The target is a STAS domain-containing protein from Pseudonocardiaceae, and the sequence may cover just one of its domains.

Target sequence: MTLYTKVEMDDDEATVTLTGYAGQEAVLTLDQLISAVALLPVRRLVFDLERLTALPSAGIRSLLMAHQTAGPGLRIEITGARGAVAETIQLSGFSGVSAPPIALVA

Starting nanobody (VHH), numbered sequentially along the chain: QVQLVESGGGLVQAGGSLRLSCAASGFTFGILAAAWYRQAPGKEREWVAAILFEYDVTRYADSVKGRFTISRDNAKNTVYLQMNSLKPEDTAVYYCNVGLAISLYDFRQYWGQGTQVTVSA

Co-folded model of the target and the binder:
């Protein structure tokens, strides 16, 4: 199984879609992607995890850290997480963080 | 140590062209993304163009669409802004902002010091 990533921009919003199954080898690629997209001139950046079946906890922590630490004028959202990915987000204890809501799909 | 070197600014008549360069020097594993901003006297800094290197995604502010082109040269760790059909309202200090991989696990943003572009009527 392979991780597929897609970046789309519309006006001042960017959407990064993560699809498939990622092993540990994809975590570095994800970290690079997060760092790159954070430079985009958008007010809203959405990581759509609806089609993501697995991601190592290190990768999930990278996404949650980006969500929590977005700079002024940028909102980073994480949506669509399911199954094991959603469980890992919940176990990470981010539910009480002062940041845009994370939308989970059980 | 990583440094950004901006070049290519100057004085040009309306209708002319300039190409700005922003080169990352020092030890780096490459540019992940870049943007150009500009600031005219008495105005707030505004975004002009952006590029993601791996995905070839480019975007432009409406005021420069069709006239400006952002591009890259990965071998030289350089990002460019080609500015055509320049207008007096393009007069500003132009800044590059780049995201660099300075190691396998260390990714940082850097700003250039700016280069002046002056477009005379």
């Amino acid at each position: 199984m392979t991780l597929y990533t897609k970046v789309e921009m519309d006006d001042d919003e960017a959407t990064v879609t993560l699809t498939g199954y990622a092993g540990q080898e994809a975590v570095l690629t994800l970290d690079q992607l997060i760092s790159a997209v954070a430079l985009l001139p958008v007010r809203r950046l959405v990581f759509d995890l609806e089609r993501l079946t697995a991601l190592p906890s290190a990768g999930i922590r990278s996404l949650l850290m980006a969500h929590q630490t977005a700079g002024p004028g940028l909102r980073i959202e994480i949506t669509g997480a399911r199954g094991a990915v959603a469980e890992t987000i919940q176990l990470s204890g981010f539910s009480g963080v002062s940041a845009p809501p994370i939308a989970l799909v059980a | 140590q990583v440094q950004l070197v901006e070049s290519g600014g100057g004085l040009v008549q309306a209708g002319g062209s300039l190409r700005l360069s922003c080169a990352a020097s020092g030890f780096t594993f490459g540019i992940l993304a870049a943007a150009w901003y500009r600031q005219a006297p008495g105005k707030e800094r505004e975004w002009v163009a952006a590029i993601l290197f791996e995905y070839d995604v480019t975007r432009y502010a409406d005021s420069v669409k069709g006239r400006f082109t952002i591009s890259r040269d990965n071998a030289k760790n350089t990002v460019y802004l080609q500015m055509n059909s320049l207008k007096p309202e393009d007069t500003a200090v132009y800044y590059c902002n780049v995201g660099l991989a300075i190691s396998l696990y260390d990714f940082r943003q850097y700003w250039g010091q700016g280069t002046q572009v002056t477009v005379s009527a």

All structures and binding outcomes here are computed predictions, with nothing measured.

## Variant 1: L32G and A33N

Changing the nanobody's CDR1 with L32G and A33N is expected to reduce affinity. In the parent, the best design so far, Leu32 rests against the target's helical Gln32 and Ala36, while Ala33 meets Ala36 and Leu39. The variant cannot be placed reliably on the target. Glycine removes a side chain and asparagine brings a polar amide to a greasy patch, so either could be responsible. The parent stays.

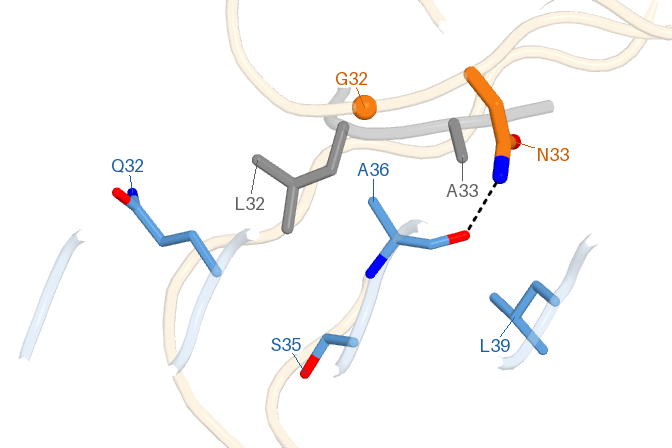
L32G and A33N near target Gln32, Ser35, Ala36 and Leu39, with old side chains in gray, new ones in orange and target residues in blue. The close-ups each come from a single predicted structure, whose polar contacts are dashed; only those that persist from model to model count as bonds in the text.

## Variant 2: L52W and Y55F

Together, L52W and Y55F in CDR2 are strongly disfavored by the calculation. The parent's Leu52 nestles among the target's Val7, Ala36, Val37 and Leu40. Its Tyr55 hydrogen-bonds to target Thr5 and also touches Val7 and Leu33. Tryptophan may be too large for the leucine's spot, and phenylalanine lacks tyrosine's hydroxyl, but with no dependable model these remain guesses. Neither change is kept.

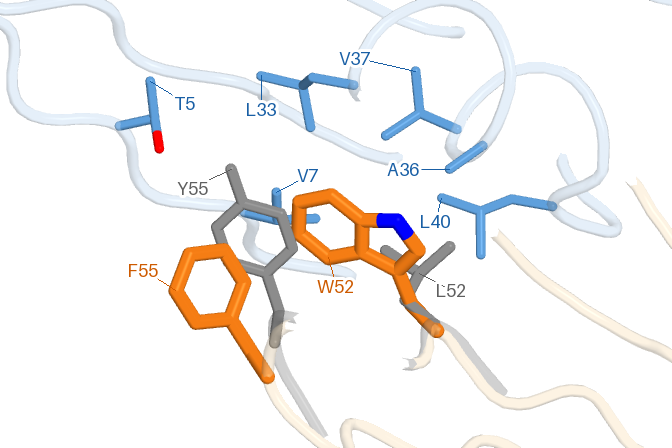
L52W and Y55F overlaid on the parent's pose, with target Thr5, Val7, Leu33, Ala36, Val37 and Leu40.

## Variant 3: Y55F and Y105W

Pairing Y55F with Y105W in CDR3 is predicted to be tolerated, with about the same result as the parent. Phe55 gives up the target's Thr5 and Val7 but holds on to Leu33. Trp105 extends the old tyrosine's contact with target Leu28 to Val27 and Asp31. Since the design can do without the Thr5 hydrogen bond here, L52W becomes the main suspect in variant 2. With no gain, the parent stands.

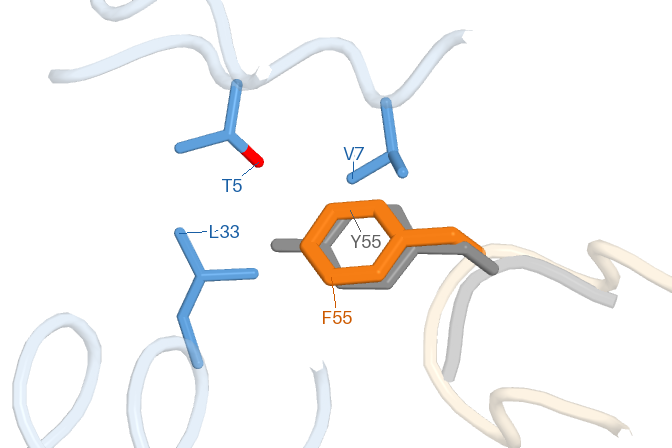
Y55F beside target Thr5, Val7 and Leu33.

## Variant 4: Y55R and L104F

A large drop in affinity is expected from Y55R with L104F. The model finds no convincing arrangement to replace the parent's, where Tyr55 lies on the target's Thr5, Val7 and Leu33, and Leu104 in CDR3 meets target Leu28. A flexible, charged arginine may be a poor substitute for a ring on that largely nonpolar surface, though the bulkier Phe104 could also contribute. Both are dropped.

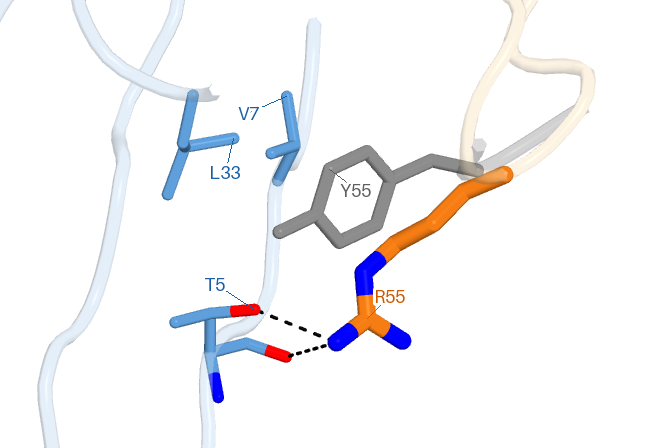
Y55R with the target's Thr5, Val7 and Leu33.

## Variant 5: Y55F and V98M

With Y55F and V98M, predicted affinity is essentially unchanged. Phe55 again loses the hydrogen bond, this time staying against the target's Thr5 and Leu33. In CDR3, Met98 only grazes target Leu39, as valine did, so the longer side chain seems to add little. The parent is retained.

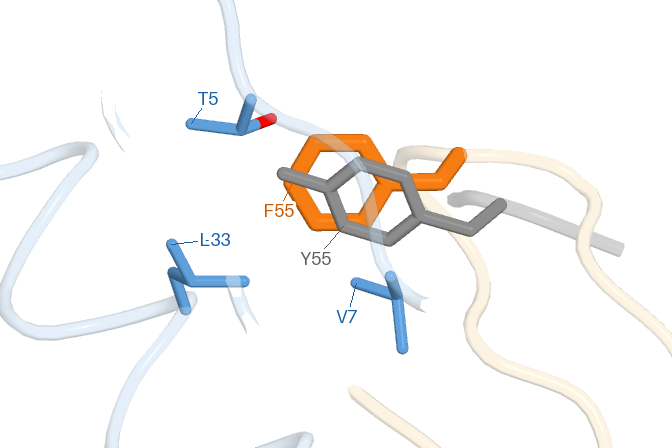
Y55F shown against target Thr5, Val7 and Leu33.

## Variant 6: A33F and N97F

The combination of A33F and N97F is predicted to be severely damaging. The parent's Ala33 sits against the target's Ala36 and Leu39, while Asn97, at the base of CDR3, just brushes Leu39. Two new rings aimed at the same stretch of helix could crowd it, although the binding geometry is too uncertain to show a clash. Neither goes forward.

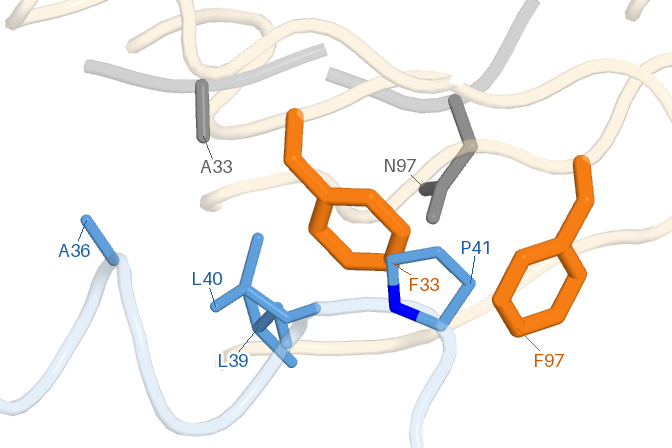
A33F and N97F near target Ala36, Leu39, Leu40 and Pro41.

## Variant 7: L52V and F107L

The calculation disfavors L52V with F107L, and it yields no trustworthy complex. Valine shortens the nanobody's reach into the hydrophobic cluster around target Val7 and Val37. Leucine replaces the CDR3 ring that lies along the target's Asp31, Gln32 and Ser35. Both remain nonpolar, which suggests that size or shape matters at one or both sites. The parent stays.

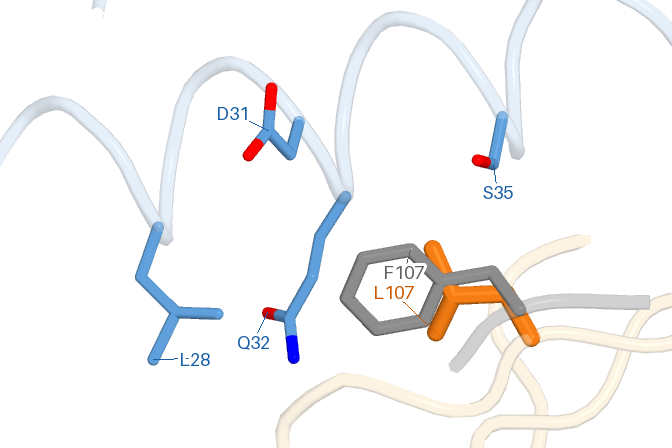
F107L alongside target Leu28, Asp31, Gln32 and Ser35.

## Variant 8: L32V and Q109L

L32V and Q109L are expected to reduce affinity sharply. The parent's Leu32 touches the target's Gln32 and Ala36, and Gln109 in CDR3 leans on target Leu39. Valine may fall short of the helix, while leucine looks like a reasonable partner for Leu39. The old contacts do not explain so large a loss, and the new ones cannot be modelled reliably. Both changes are discarded.

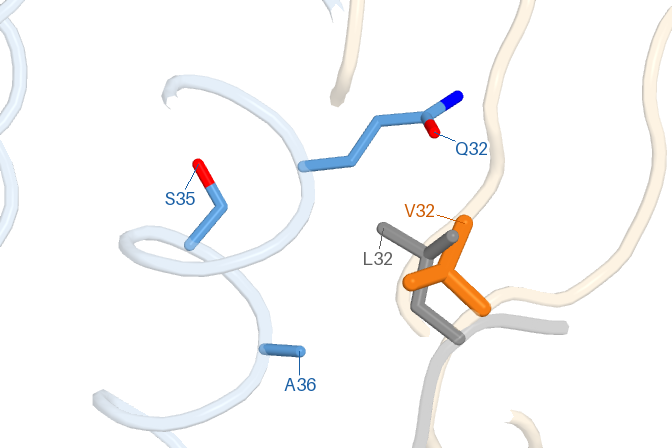
L32V facing target Gln32, Ser35 and Ala36.

## Variant 9: V57I and F107Y

The conservative pair V57I and F107Y is predicted to be neutral. In CDR2, Ile57 keeps valine's contact with the target's Met9 and also reaches Val7 on the same strand. Tyr107 stays on target Asp31 and Gln32 but leaves Ser35. Both sites appear to have room for a little extra bulk, but the parent is not replaced.

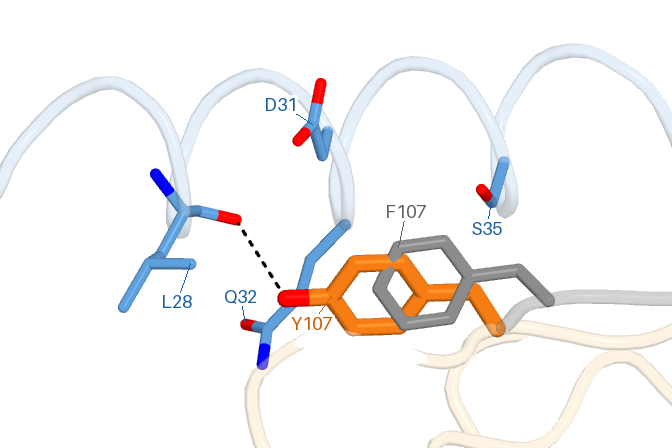
F107Y with target Leu28, Asp31, Gln32 and Ser35.

## Variant 10: L52R and F107K

Introducing L52R and F107K is heavily disfavored by the calculation, and no clear binding mode emerges. Arg52 would put a charge among the target's Val7, Ala36, Val37 and Leu40, where burying it should be costly. Lys107 might in principle pair with target Asp31, but it sacrifices the ring that covered the helix. Their separate effects are unknown, and neither is adopted.

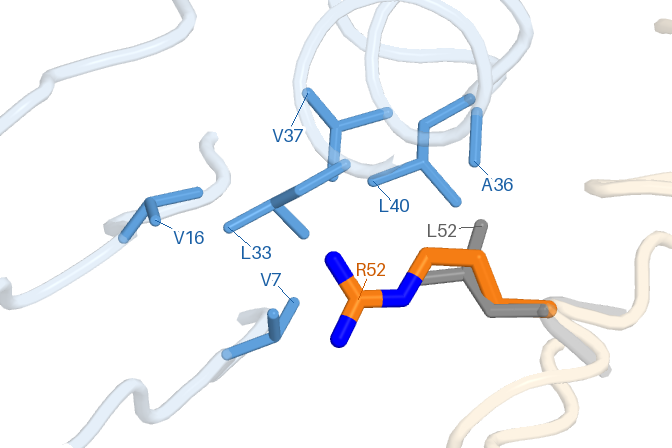
L52R superimposed on the parent's pose, among target Val7, Val16, Leu33, Ala36, Val37 and Leu40.

## Variant 11: L32R and R59W

Affinity is expected to fall with L32R and R59W. In the parent's CDR2, Arg59 lies against the target's Met9 and hydrogen-bonds to the backbone of Asp11. A rigid tryptophan may fit poorly beside that loop, while Arg32 would bring a charge up to target Ala36. The variant's position is too uncertain to tell which matters, and the parent remains.

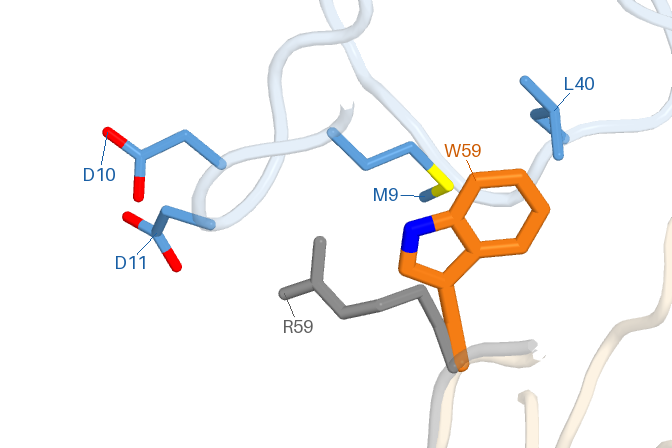
R59W laid onto the parent's pose, near target Met9, Asp10, Asp11 and Leu40.

## Variant 12: Y55L and F107L

Y55L with F107L is predicted to be very damaging. The nanobody loses the ring on the target's Thr5, Val7 and Leu33, as well as the ring along Asp31, Gln32 and Ser35, and it no longer settles into a credible pose. Phenylalanine was tolerated at position 55, so a flat ring may matter there, though F107L could share the blame. Neither is kept.

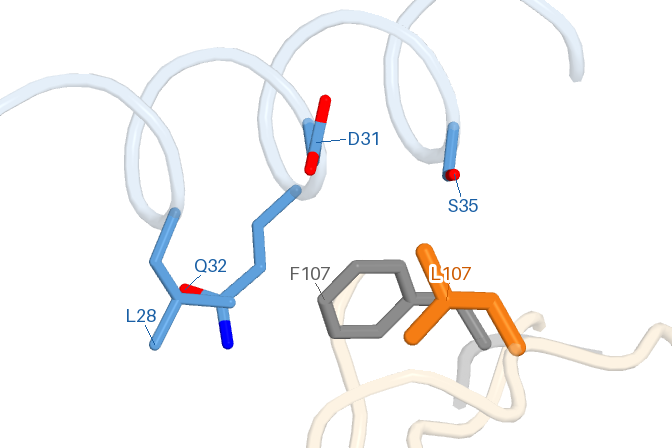
F107L next to the target's Leu28, Asp31, Gln32 and Ser35.

## Variant 13: L32S and L52V

The calculation strongly disfavors L32S combined with L52V. Both of the parent's leucines touch target Ala36, with Leu32 also meeting Gln32 and Leu52 meeting Val7, Val37 and Leu40. Shrinking them together plausibly leaves gaps along the helix, though there is no reliable structure to confirm it. The leucines stay.

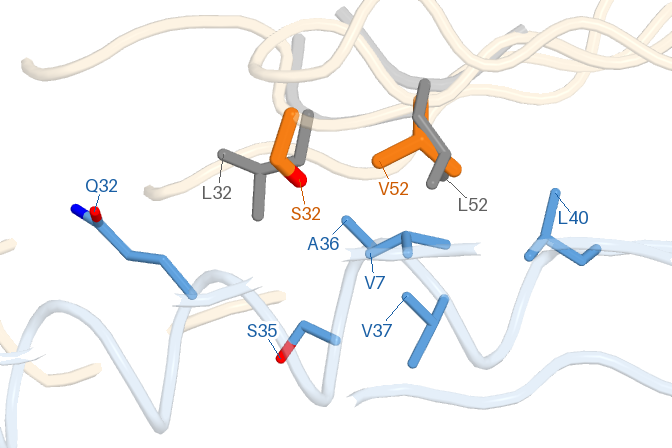
L32S and L52V with target Val7, Gln32, Ser35, Ala36, Val37 and Leu40.

## Variant 14: R59Q and F107I

R59Q and F107I are predicted to be tolerated, leaving the result about level. Gln59 preserves both the contact with target Met9 and the hydrogen bond to Asp11's backbone, so arginine's charge seems dispensable. Ile107 keeps the target's Gln32 and Ser35 but loses Asp31, suggesting that a ring is optional here.

Elsewhere, the nanobody's Val57 reaches target Val7, its Leu104 backbone hydrogen-bonds to target Gln32, and its Leu32 slips off Ala36. The parent is unchanged.

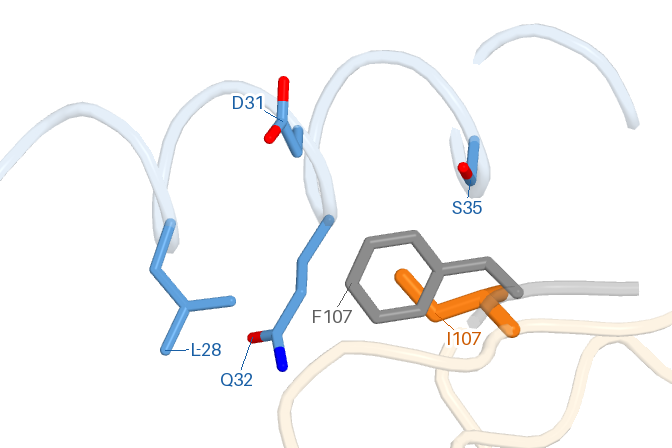
F107I beside target Leu28, Asp31, Gln32 and Ser35.

## Variant 15: A33W and V57F

A steep loss of affinity is expected for A33W with V57F. Large rings replace the nanobody's Ala33, which faces target Ala36 and Leu39, and its Val57, which faces Met9. The complex cannot be modelled with confidence. As in variant 6, an aromatic at position 33 may hold the helix away, although neither variant tests it alone. Both changes are set aside.

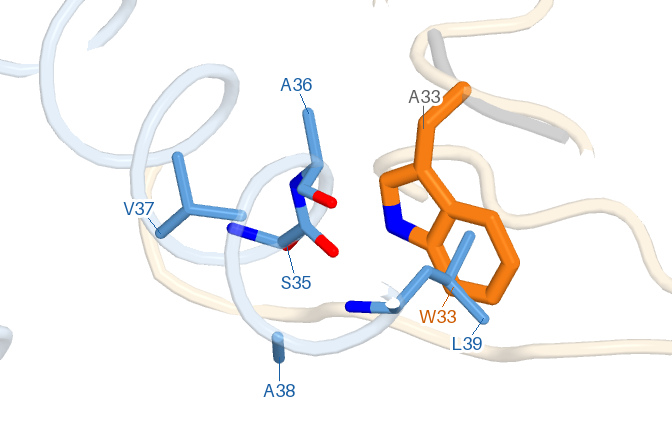
A33W overlaid on the parent's pose, against target Ser35, Ala36, Val37, Ala38 and Leu39.

## Variant 16: Y55H and R59I

The CDR2 changes Y55H and R59I are expected to enhance affinity. His55 retains the hydrogen bond to target Thr5 and the contact with Val7, while trading Leu33 for Lys6. Ile59 loses the bond to Asp11's backbone, keeps Met9 and picks up Pro41.

A compact polar ring may suit the target's strand, and isoleucine is a natural partner for methionine and proline, but the credit cannot be divided. This variant becomes the parent.

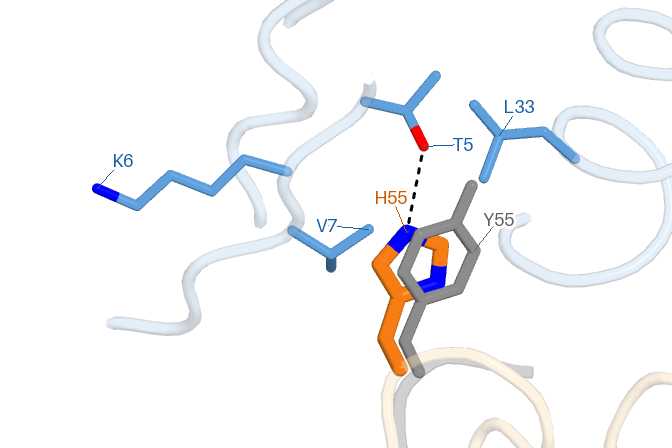
Y55H with target Thr5, Lys6, Val7 and Leu33.

## Variant 17: A101L and L104P

In CDR3, A101L and L104P are favored by the calculation. Ala101 had no consistent contact, whereas Leu101 reaches the target's Gln32. Pro104 gives up target Leu28, and its backbone now accepts a hydrogen bond from Gln32. The nanobody's Phe107 shifts its contacts from Asp31 and Gln32 toward Ala36.

Proline may steady the loop while leucine adds packing. A similar backbone bond appeared in variant 14 without a net gain, so it may not be the whole explanation. Both changes carry forward.

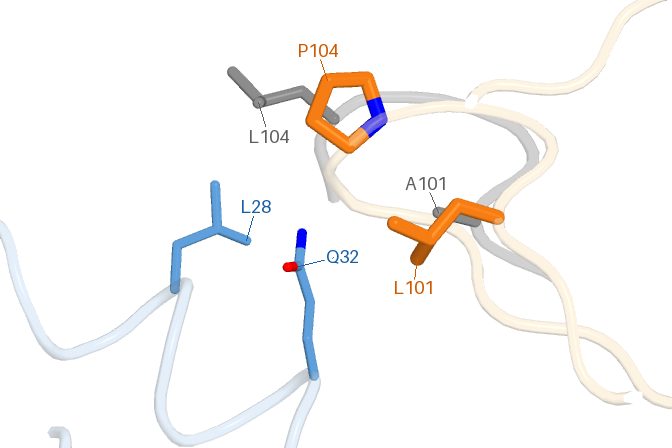
A101L and L104P near target Leu28 and Gln32.

## Variant 18: A33I and I59N

Making A33I and I59N is predicted to be advantageous. Ile33 keeps alanine's contacts with target Ala36 and Leu39 and extends to Leu40. Asn59 stays on Met9 but lets go of Pro41. Nearby, the nanobody's Phe107 gains target Leu39, while its Leu52 loses Ala36.

Isoleucine plausibly fills space that alanine left empty, without the bulk of a ring. The contacts offer no obvious benefit from Asn59, but neither change is isolated. Both are kept.

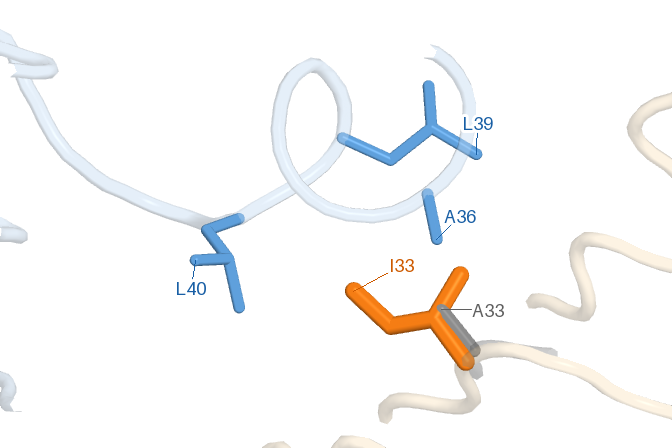
A33I against target Ala36, Leu39 and Leu40.

## The resulting design

Variant 18 is the best design overall, carrying A33I, Y55H, R59N, A101L and L104P relative to the start. It is predicted to bind far better than the starting nanobody, though its modelled interface is only moderately certain.

Final sequence: QVQLVESGGGLVQAGGSLRLSCAASGFTFGILIAAWYRQAPGKEREWVAAILFEHDVTNYADSVKGRFTISRDNAKNTVYLQMNSLKPEDTAVYYCNVGLLISPYDFRQYWGQGTQVTVSA

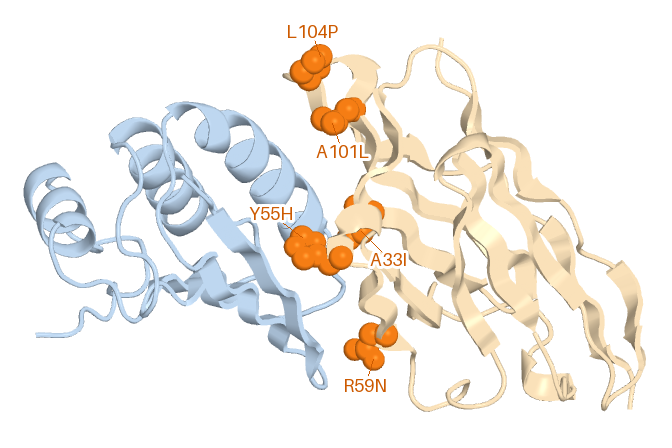
The final complex, with the target in pale blue, the nanobody in pale orange and side chains that differ from the start as orange spheres.

## What this target wants

The predictions favor medium-sized aliphatic side chains against the target's helix and the strand beside it. The nanobody's Leu32, Ile33 and Leu52 cover target Gln32, Ala36, Val37, Leu39, Leu40 and Val7, while framework Trp47 and CDR2 Ala50 meet Pro41.

Along the strand, the calculation favors a ring at nanobody position 55, with histidine bonding to target Thr5 in the best design. Valine or isoleucine at 57 suits target Val7 and Met9. Position 59 accepts arginine, glutamine, isoleucine or asparagine, all of which touch Met9.

In CDR3, the favored pairing is Leu101 and Pro104 around target Gln32. Tyrosine or tryptophan at 105 covers target Leu28, position 107 can meet the helix with phenylalanine, tyrosine or isoleucine, and Gln109 rests on Leu39.

Because every variant changed two residues, the warnings are tentative. The predictions argue against replacing the nanobody's Leu32 or Leu52 with smaller or charged residues, against large aromatics at 33, 52, 57 or 59, against leucine or arginine at 55, and against leucine or lysine at 107.